Designing a minibinder against a two-component response regulator

A tryptophan on one of the target's helices marked the binding site, offering its broad indole ring near a phenylalanine and several charged side chains. The target was a two-component response regulator, a transcriptional regulatory protein, and the binder was a miniprotein of 68 residues. All structures and binding effects described here were predicted by computation, and none was measured.

Target sequence: MARIVLIEDSPTDRAVFTQWLRRAGHEVLEADNAEDGLQLVRDQVPQLVLMDVVLPGMSGFQATRAMARDAAIKHIPVIIVSTKAMETDKAWGLRQGAADYIVKPPREDELIARINELVA

Starting binder sequence: QKKVTKEQLEAIKSLYEYGAFASVEELLEAIEFFKFSPEILEKAKEIAKEGDSKEEMKKIIELLEKEQ

This is the structural model for those sequences.
């Protein structure tokens, strides 16, 4: 259905989200850091990116901003999925260019519905 | 009086601690976005003239704490 890049450094969360996305009929390309994830995005040009905030090295906020500044990939929607739950964290993530911000842990049906709305 | 609120400081410090800002310019954008007073923003910009390093970001955070 859609090609999705998942940028998530938690092996447990990465496995769970990957299983949910594949069950919904999506192709998943995984990265455990933002630098590798952004390279996948540039190389593969997915229809959506799932972005964790707390990553080794470059943060998900920085990576989202980098996508928004790159003309070749700025059209790709980013959903931030993060344990950071302050309304100001959400506001800043959206300001960086994210299309949505979801606080962990998401429900499977809600995550998939939000993804399907953006890739439709 | 245009003091820094607790909520404003928490927002900036949370983001700073998680590495949200790659440059002093991004920190200044956040200060403007979270509606700090023009006076605070100008003081932060004066510190930014000294350089674009972690030292300047730290000084700006200390300014915000002092003005709380």
């Amino acid at each position: 259905m859609a090609r999705i890049v998942l940028i998530e450094d938690s092996p447990t969360d990465r496995a769970v989200f990957t299983q949910w996305l594949r069950r919904a009929g999506h192709e998943v390309l995984e990265a455990d850091n933002a630098e590798d994830g952004l390279q996948l995005v540039r190389d593969q040009v997915p229809q959506l990116v799932l972005m964790d905030v707390v990553l080794p090295g470059m943060s998900g906020f920085q990576a989202t901003r980098a996508m928004a500044r790159d003309a070749a990939i700025k059209h790709i929607p980013v959903i931030i999925v993060s344990t950071k739950a302050m309304e100001t964290d959400k506001a800043w993530g959206l300001r960086q260019g994210a299309a949505d911000y979801i606080v962990k842990p998401p429900r499977e049906d809600e995550l998939i519905a939000r993804i399907n709305e953006l890739v439709a | 009086q245009k003091k820094v609120t607790k909520e404003q400081l928490e927002a900036i410090k949370s983001l700073y601690e998680y590495g949200a800002f790659a440059s002093v310019e991004e920190l200044l954008e956040a200060i403007e976005f979270f509606k700090f007073s023009p006076e605070i923003l100008e003081k932060a910009k004066e510190i930014a003239k000294e350089g674009d390093s972690k030292e300047e970001m730290k000084k700006i955070i200390e300014l915000l704490e002092k003005e709380q």

In the starting model, the binder's first helix placed A11, S14, L15 and Y18 along target V54, F61, K84, T88 and W92. A loop followed, in which the backbone of G19 hydrogen-bonded to target S59 and Q62. Binder F21 in that loop joined A30, F33 and F34 of the second helix around target W92, while binder E26 and E29 paired with target R65. Each step edited the best design so far.

Step 1 introduced E10P/E26D, and predicted affinity fell sharply. Binder E10, in the first helix, had only grazed target M86, whereas E26 had rested against target R65 in a salt bridge. The edited binder could not be placed reliably on the target. Proline may have disrupted the helix, or the shorter aspartate may have reached the arginine poorly, but the two effects could not be separated. Neither edit was kept.

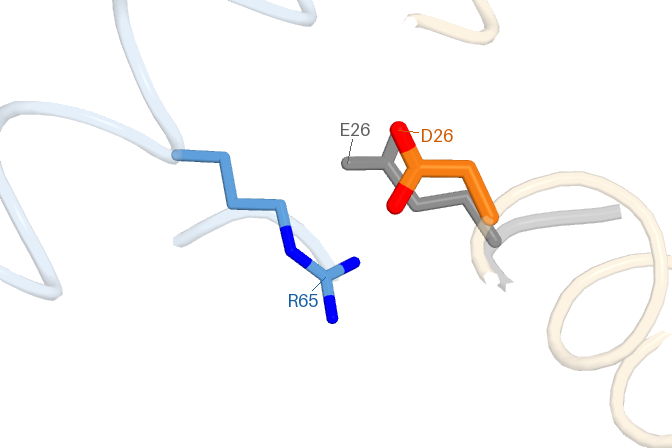
Binder edit E26D beside target R65, with the old side chain in gray, the new one in orange and the target in blue. Throughout, dashed lines are the polar contacts of just the one model drawn; a bond that most other predictions lack is treated as absent in the text.

Step 2 tried F33I in the second helix, and predicted affinity was far lower. The phenylalanine had lain against target A91, W92 and R95, and without it no dependable complex emerged. Isoleucine is also hydrophobic, but its shorter, branched side chain probably could not cover the same surface as a flat ring.

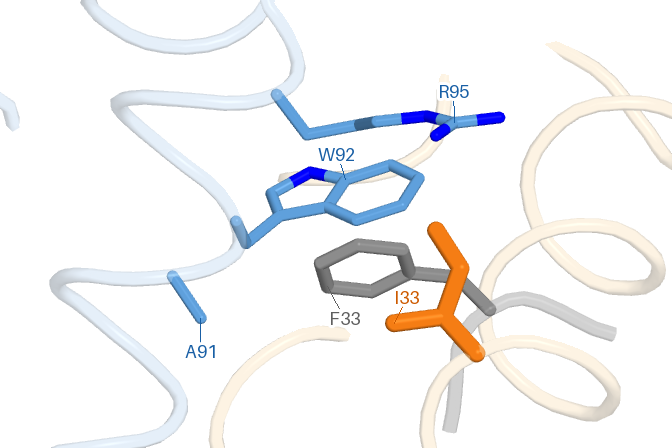
Binder edit F33I with target A91, W92 and R95.

Step 3 made F33E at the same position, and predicted affinity again fell steeply. Glutamate might in principle have paired with target R95, but the binding arrangement became uncertain. The two substitutions suggested that this patch needed aromatic packing, and binder F33 stayed.

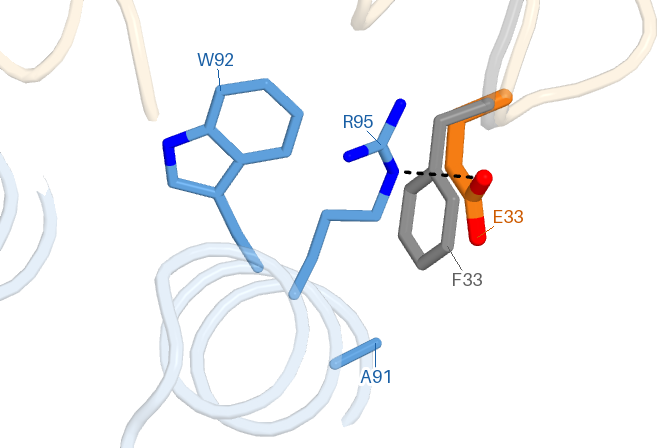
Binder edit F33E with target A91, W92 and R95.

In step 4, A11E in the first helix gave a much lower predicted affinity. The alanine's methyl group had fitted against target T88, while the glutamate variant had no well-defined placement. A long, charged side chain was probably difficult to accommodate at such a close contact, and alanine was retained.

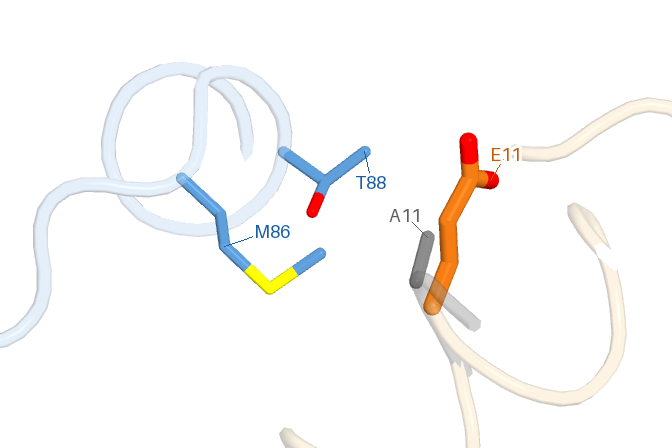
Binder edit A11E near target M86 and T88.

Step 5, E25D, left predicted affinity essentially unchanged. Neither acid made a persistent target contact from this position in the second helix, so shortening the side chain while preserving its charge presumably mattered little. The starting sequence remained the best design so far.

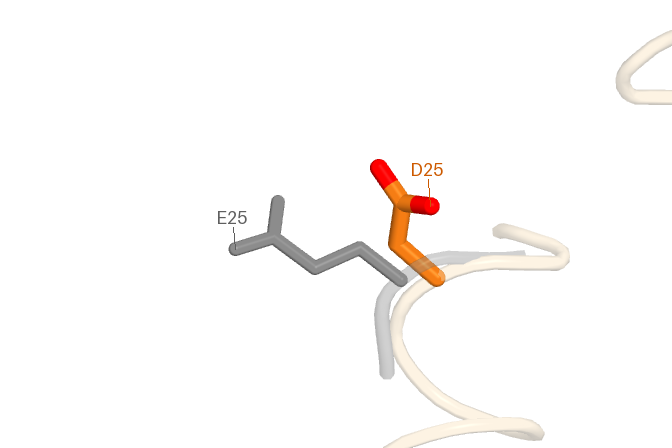
Binder edit E25D, with no target residue near enough to be drawn.

Step 6 combined Y18E/F36M, and predicted affinity fell. Binder Y18, at the end of the first helix, had touched target V54 and K84. Glutamate formed a salt bridge with K84 but gave up V54 and approached the negative charge of target D89. Those costs may have outweighed the new bridge. Binder loop position 36 had no lasting target contact before or after, although an indirect effect remained possible. Both edits were discarded.

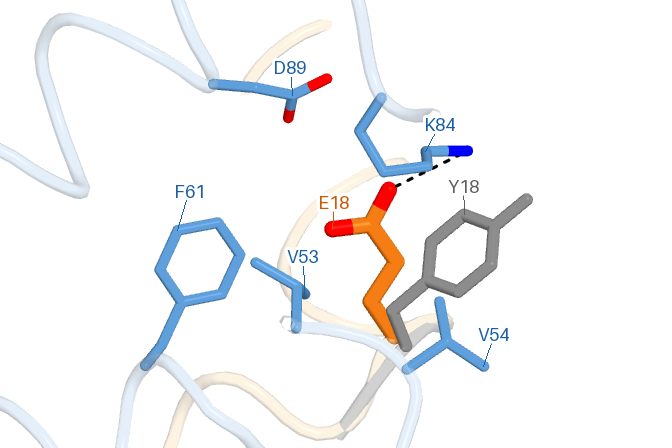
Binder edit Y18E among target V53, V54, F61, K84 and D89.

Step 7 combined Y18D/G19H, and predicted affinity rose. Like glutamate, binder D18 exchanged the contact with target V54 for a salt bridge to K84 and lay close to D89. In the binder's loop, H19 preserved glycine's backbone hydrogen bonds to target S59 and Q62. These contacts were too similar to those of step 6 to explain the opposite outcome. Both edits were carried forward.

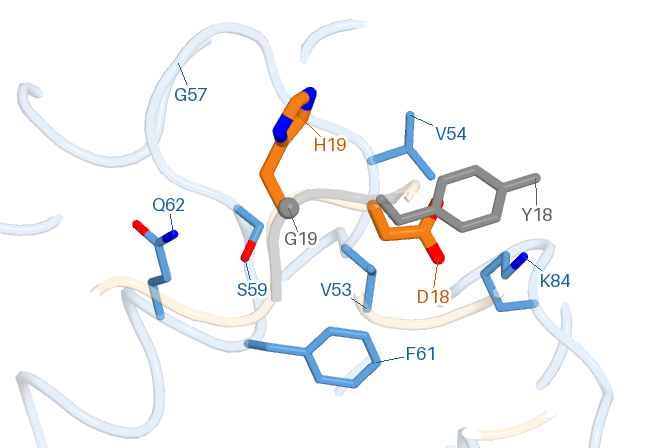
Binder edits Y18D/G19H with nearby target residues, including V54, S59, F61, Q62 and K84.

Step 8 applied H19G to this new design, and predicted affinity was lower. Because binder D18 stayed in place, the comparison isolated a contribution from histidine. The backbone bonds to target S59 and Q62 survived, so they did not account for it. Histidine, being less flexible than glycine, may have steadied the loop, and it was kept.

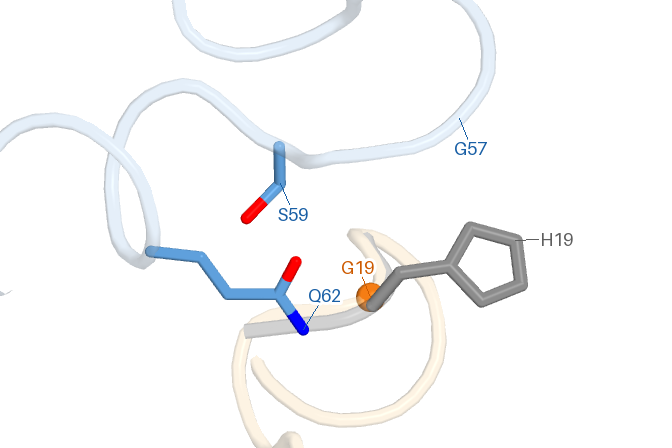
Binder edit H19G beside target G57, S59 and Q62.

With E7Q/S14Q in step 9, predicted affinity fell. Both edits lay in the first helix, where position 7 made no regular target contact in either form. Binder S14 had been hydrogen-bonded to target K84 and D89. Glutamine lost those bonds and leaned on target M86, as binder E10 now did too. The lost polar contacts were a plausible cause, though E7Q was not tested alone, and the pair was dropped.

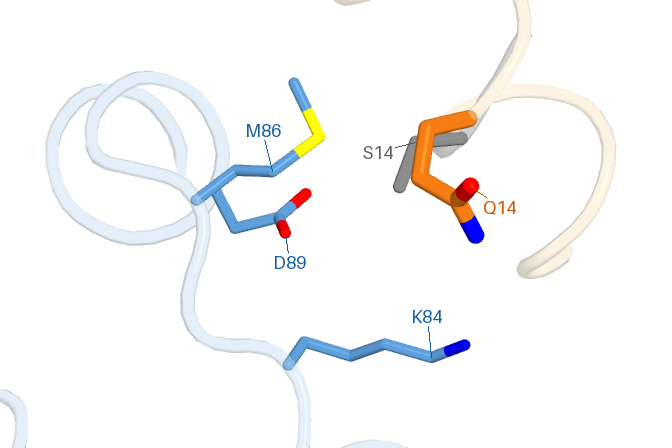
Binder edit S14Q with target K84, M86 and D89.

Step 10 tested S14R alone, and predicted affinity was lower. Arginine reached target M86 and formed a salt bridge with D89, but it also brought a positive charge close to target K84. Serine, which stayed, seemed better suited to these oppositely charged neighbors, since its small, neutral hydroxyl can both accept and donate a hydrogen bond.

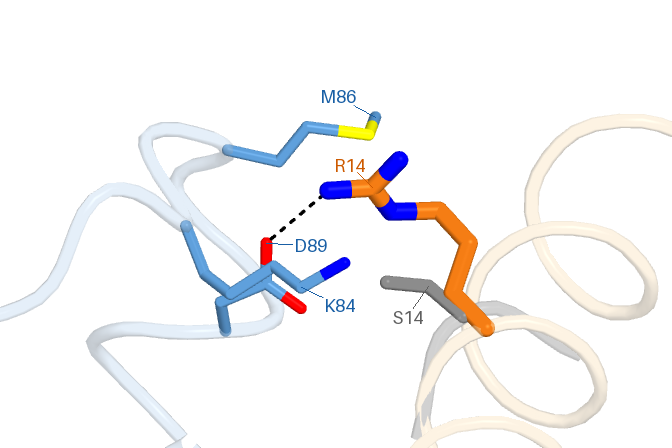
Binder edit S14R with target K84, M86 and D89.

Step 11 made A22G in the loop, and predicted affinity was higher. Alanine had rested on target Q62, which glycine scarcely reached, but binder S14 gained a backbone hydrogen bond to target K84. Removing the methyl group, or freeing the backbone, may have let the first helix settle more favorably. G22 joined D18 and H19 in the best design so far.

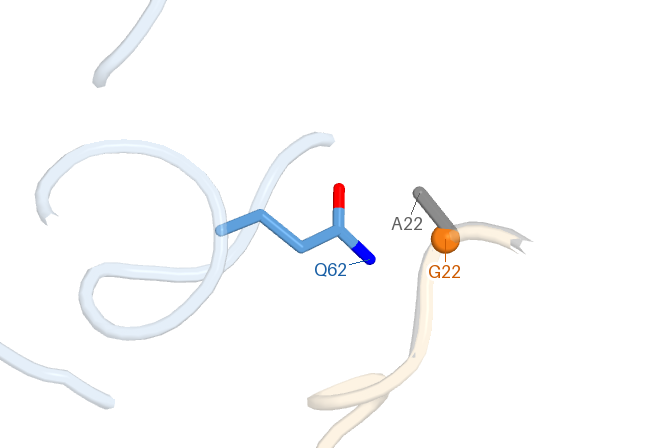
Binder edit A22G beside target Q62.

Step 12 paired S14H/F34V, and predicted affinity fell sharply. Binder H14 touched target K84 and M86 and still hydrogen-bonded to D89, but lacked serine's bonds to K84. In the second helix, valine lost the packing that F34 had supplied against target T88 and W92. The backbone bond from binder H19 to target Q62 also disappeared. With several parts of the interface disturbed, neither edit could take the whole blame, and both were set aside.

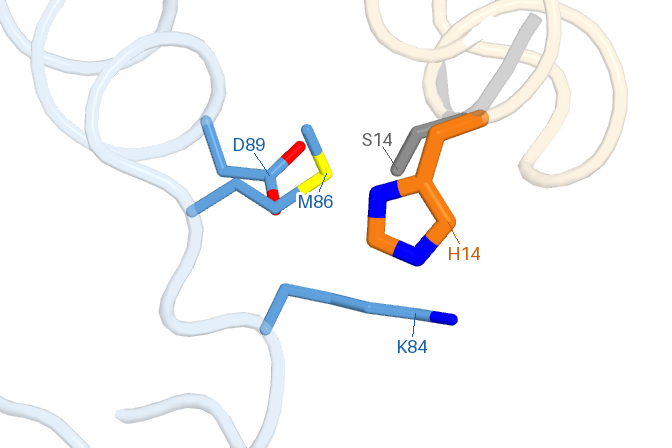
Binder edit S14H with target K84, M86 and D89.

Step 13 repeated H19G, now with G22 present, and predicted affinity fell again. Glycine held the backbone bond to target S59 but lost the one to Q62. Elsewhere, binder S14 lost its backbone bond to target K84, binder D18 lay near the like charge of target D89, and binder E10 met target M86. These scattered changes were consistent with histidine helping to position the loop and adjoining helix, and H19 remained.

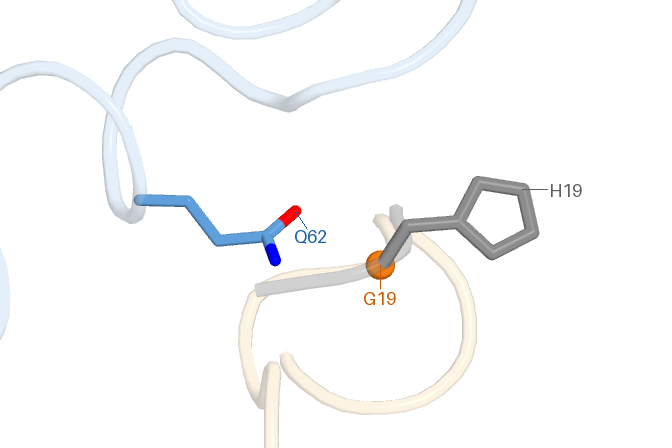
Binder edit H19G beside target Q62.

After F21W in step 14, predicted affinity was lower. The tryptophan maintained this loop position's contact with target W92 and even added a backbone hydrogen bond to target Q62. The contacts therefore did not explain the decline, although the larger ring might have strained the loop. Phenylalanine was retained.

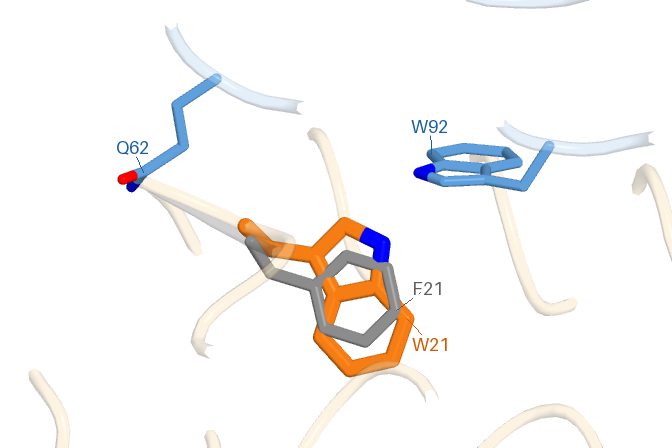
Binder edit F21W with target Q62 and W92.

Step 15 introduced D18S/G22D, and predicted affinity fell. Binder S18 stayed against target K84, with a hydrogen bond replacing the salt bridge, while binder D22 gained a hydrogen bond to target Q62. Losing either the charge pair or glycine's freedom could have outweighed that gain. Neither edit was adopted.

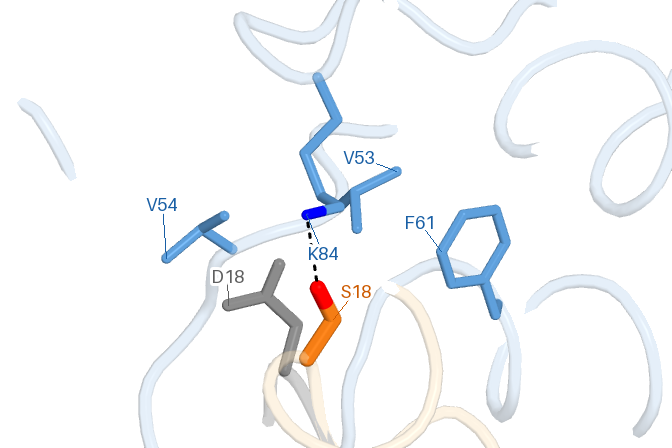
Binder edit D18S among target V53, V54, F61 and K84.

Step 16 introduced D18V, and predicted affinity rose. Valine gave up the salt bridge to target K84 but still packed against that lysine and added a contact with target F61. Binder E17 took over the salt bridge, while binder H19 lost its backbone bond to target Q62. The gain probably came from a division of labor, with valine covering nonpolar surface and its neighbor meeting the charge. V18 entered the best design so far.

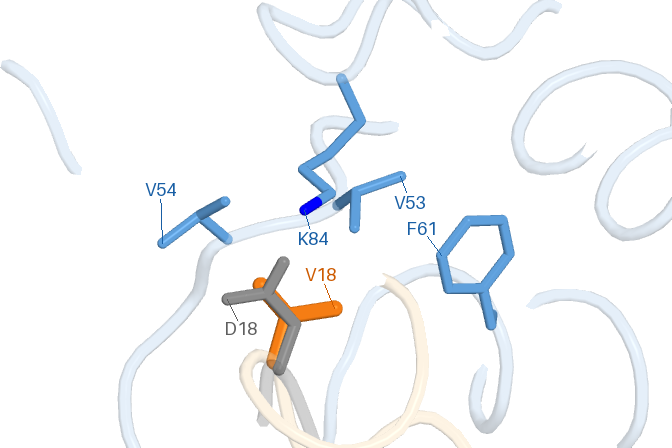
Binder edit D18V among target V53, V54, F61 and K84.

In step 17, L15P gave a far lower predicted affinity. From the first helix, leucine had spanned target F61 and W92, whereas proline reached only F61. Proline also lacks the amide hydrogen needed for regular helical bonding, so distortion may have compounded the lost packing. Leucine stayed.

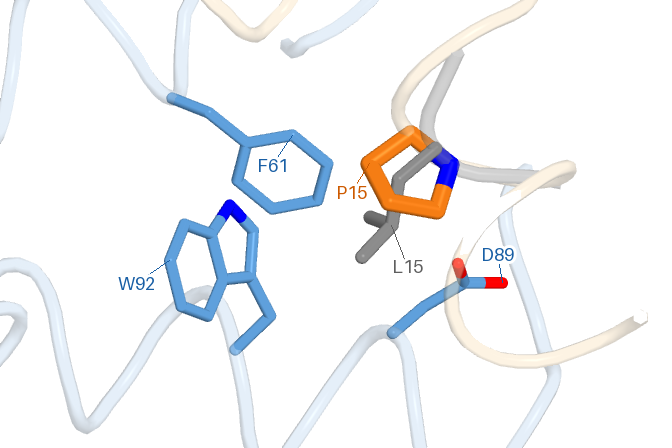
Binder edit L15P with target F61, D89 and W92.

Step 18 tried V18I/A30G, and predicted affinity fell. Isoleucine preserved valine's contacts with target F61 and K84, but the salt bridge from binder E17 to K84 vanished. In the second helix, glycine only brushed target W92, where alanine had packed, and it may also have loosened the helix. Either edit could have been responsible, and neither was kept.

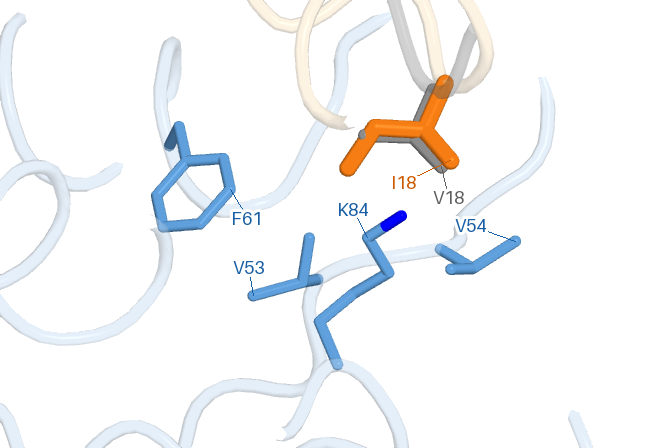
Binder edit V18I among target V53, V54, F61 and K84.

The best design overall came from step 16 and differed from the start by Y18V/G19H/A22G. Its predicted affinity was far higher than that of the starting binder, and its interface was modelled with confidence.

Final binder sequence: QKKVTKEQLEAIKSLYEVHAFGSVEELLEAIEFFKFSPEILEKAKEIAKEGDSKEEMKKIIELLEKEQ

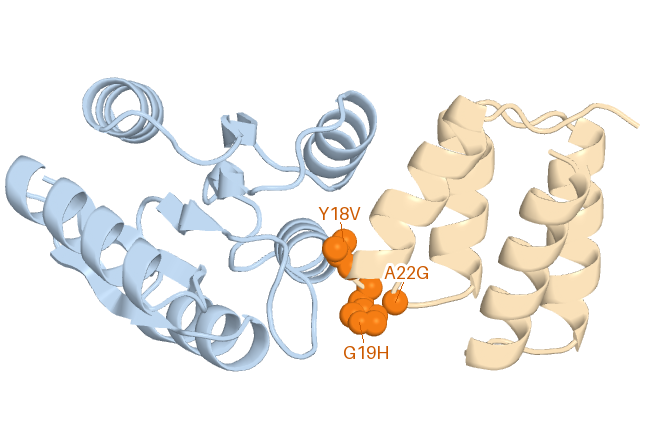
The whole final complex, with the target in pale blue, the binder in pale orange and the side chains that differ from the start as orange spheres.

Taken together, the predictions favored a closely fitted nonpolar face around target W92 and F61. Binder L15 spanned both rings, F21, A30, F33 and F34 surrounded W92, and V18 and A20 met F61. Phenylalanine was preferred to isoleucine or glutamate at binder position 33 and to tryptophan at 21, while a small alanine suited position 11 against target T88. At binder position 18, the compact, nonpolar valine was preferred to aspartate.

Around that face, the predictions favored a small hydroxyl at binder position 14 for target K84 and D89, histidine at 19 with its backbone bonded to target S59, and glycine at 22. Glutamates supplied the modelled salt bridges, from binder position 17 to target K84 and from 26 and 29 to target R65. The predictions argued against proline in the first helix, a long acid at 11, larger residues at 14, glycine at 19 and trimming the side chains around target W92, although the evidence at binder positions 10, 26, 30 and 34 came only from paired edits.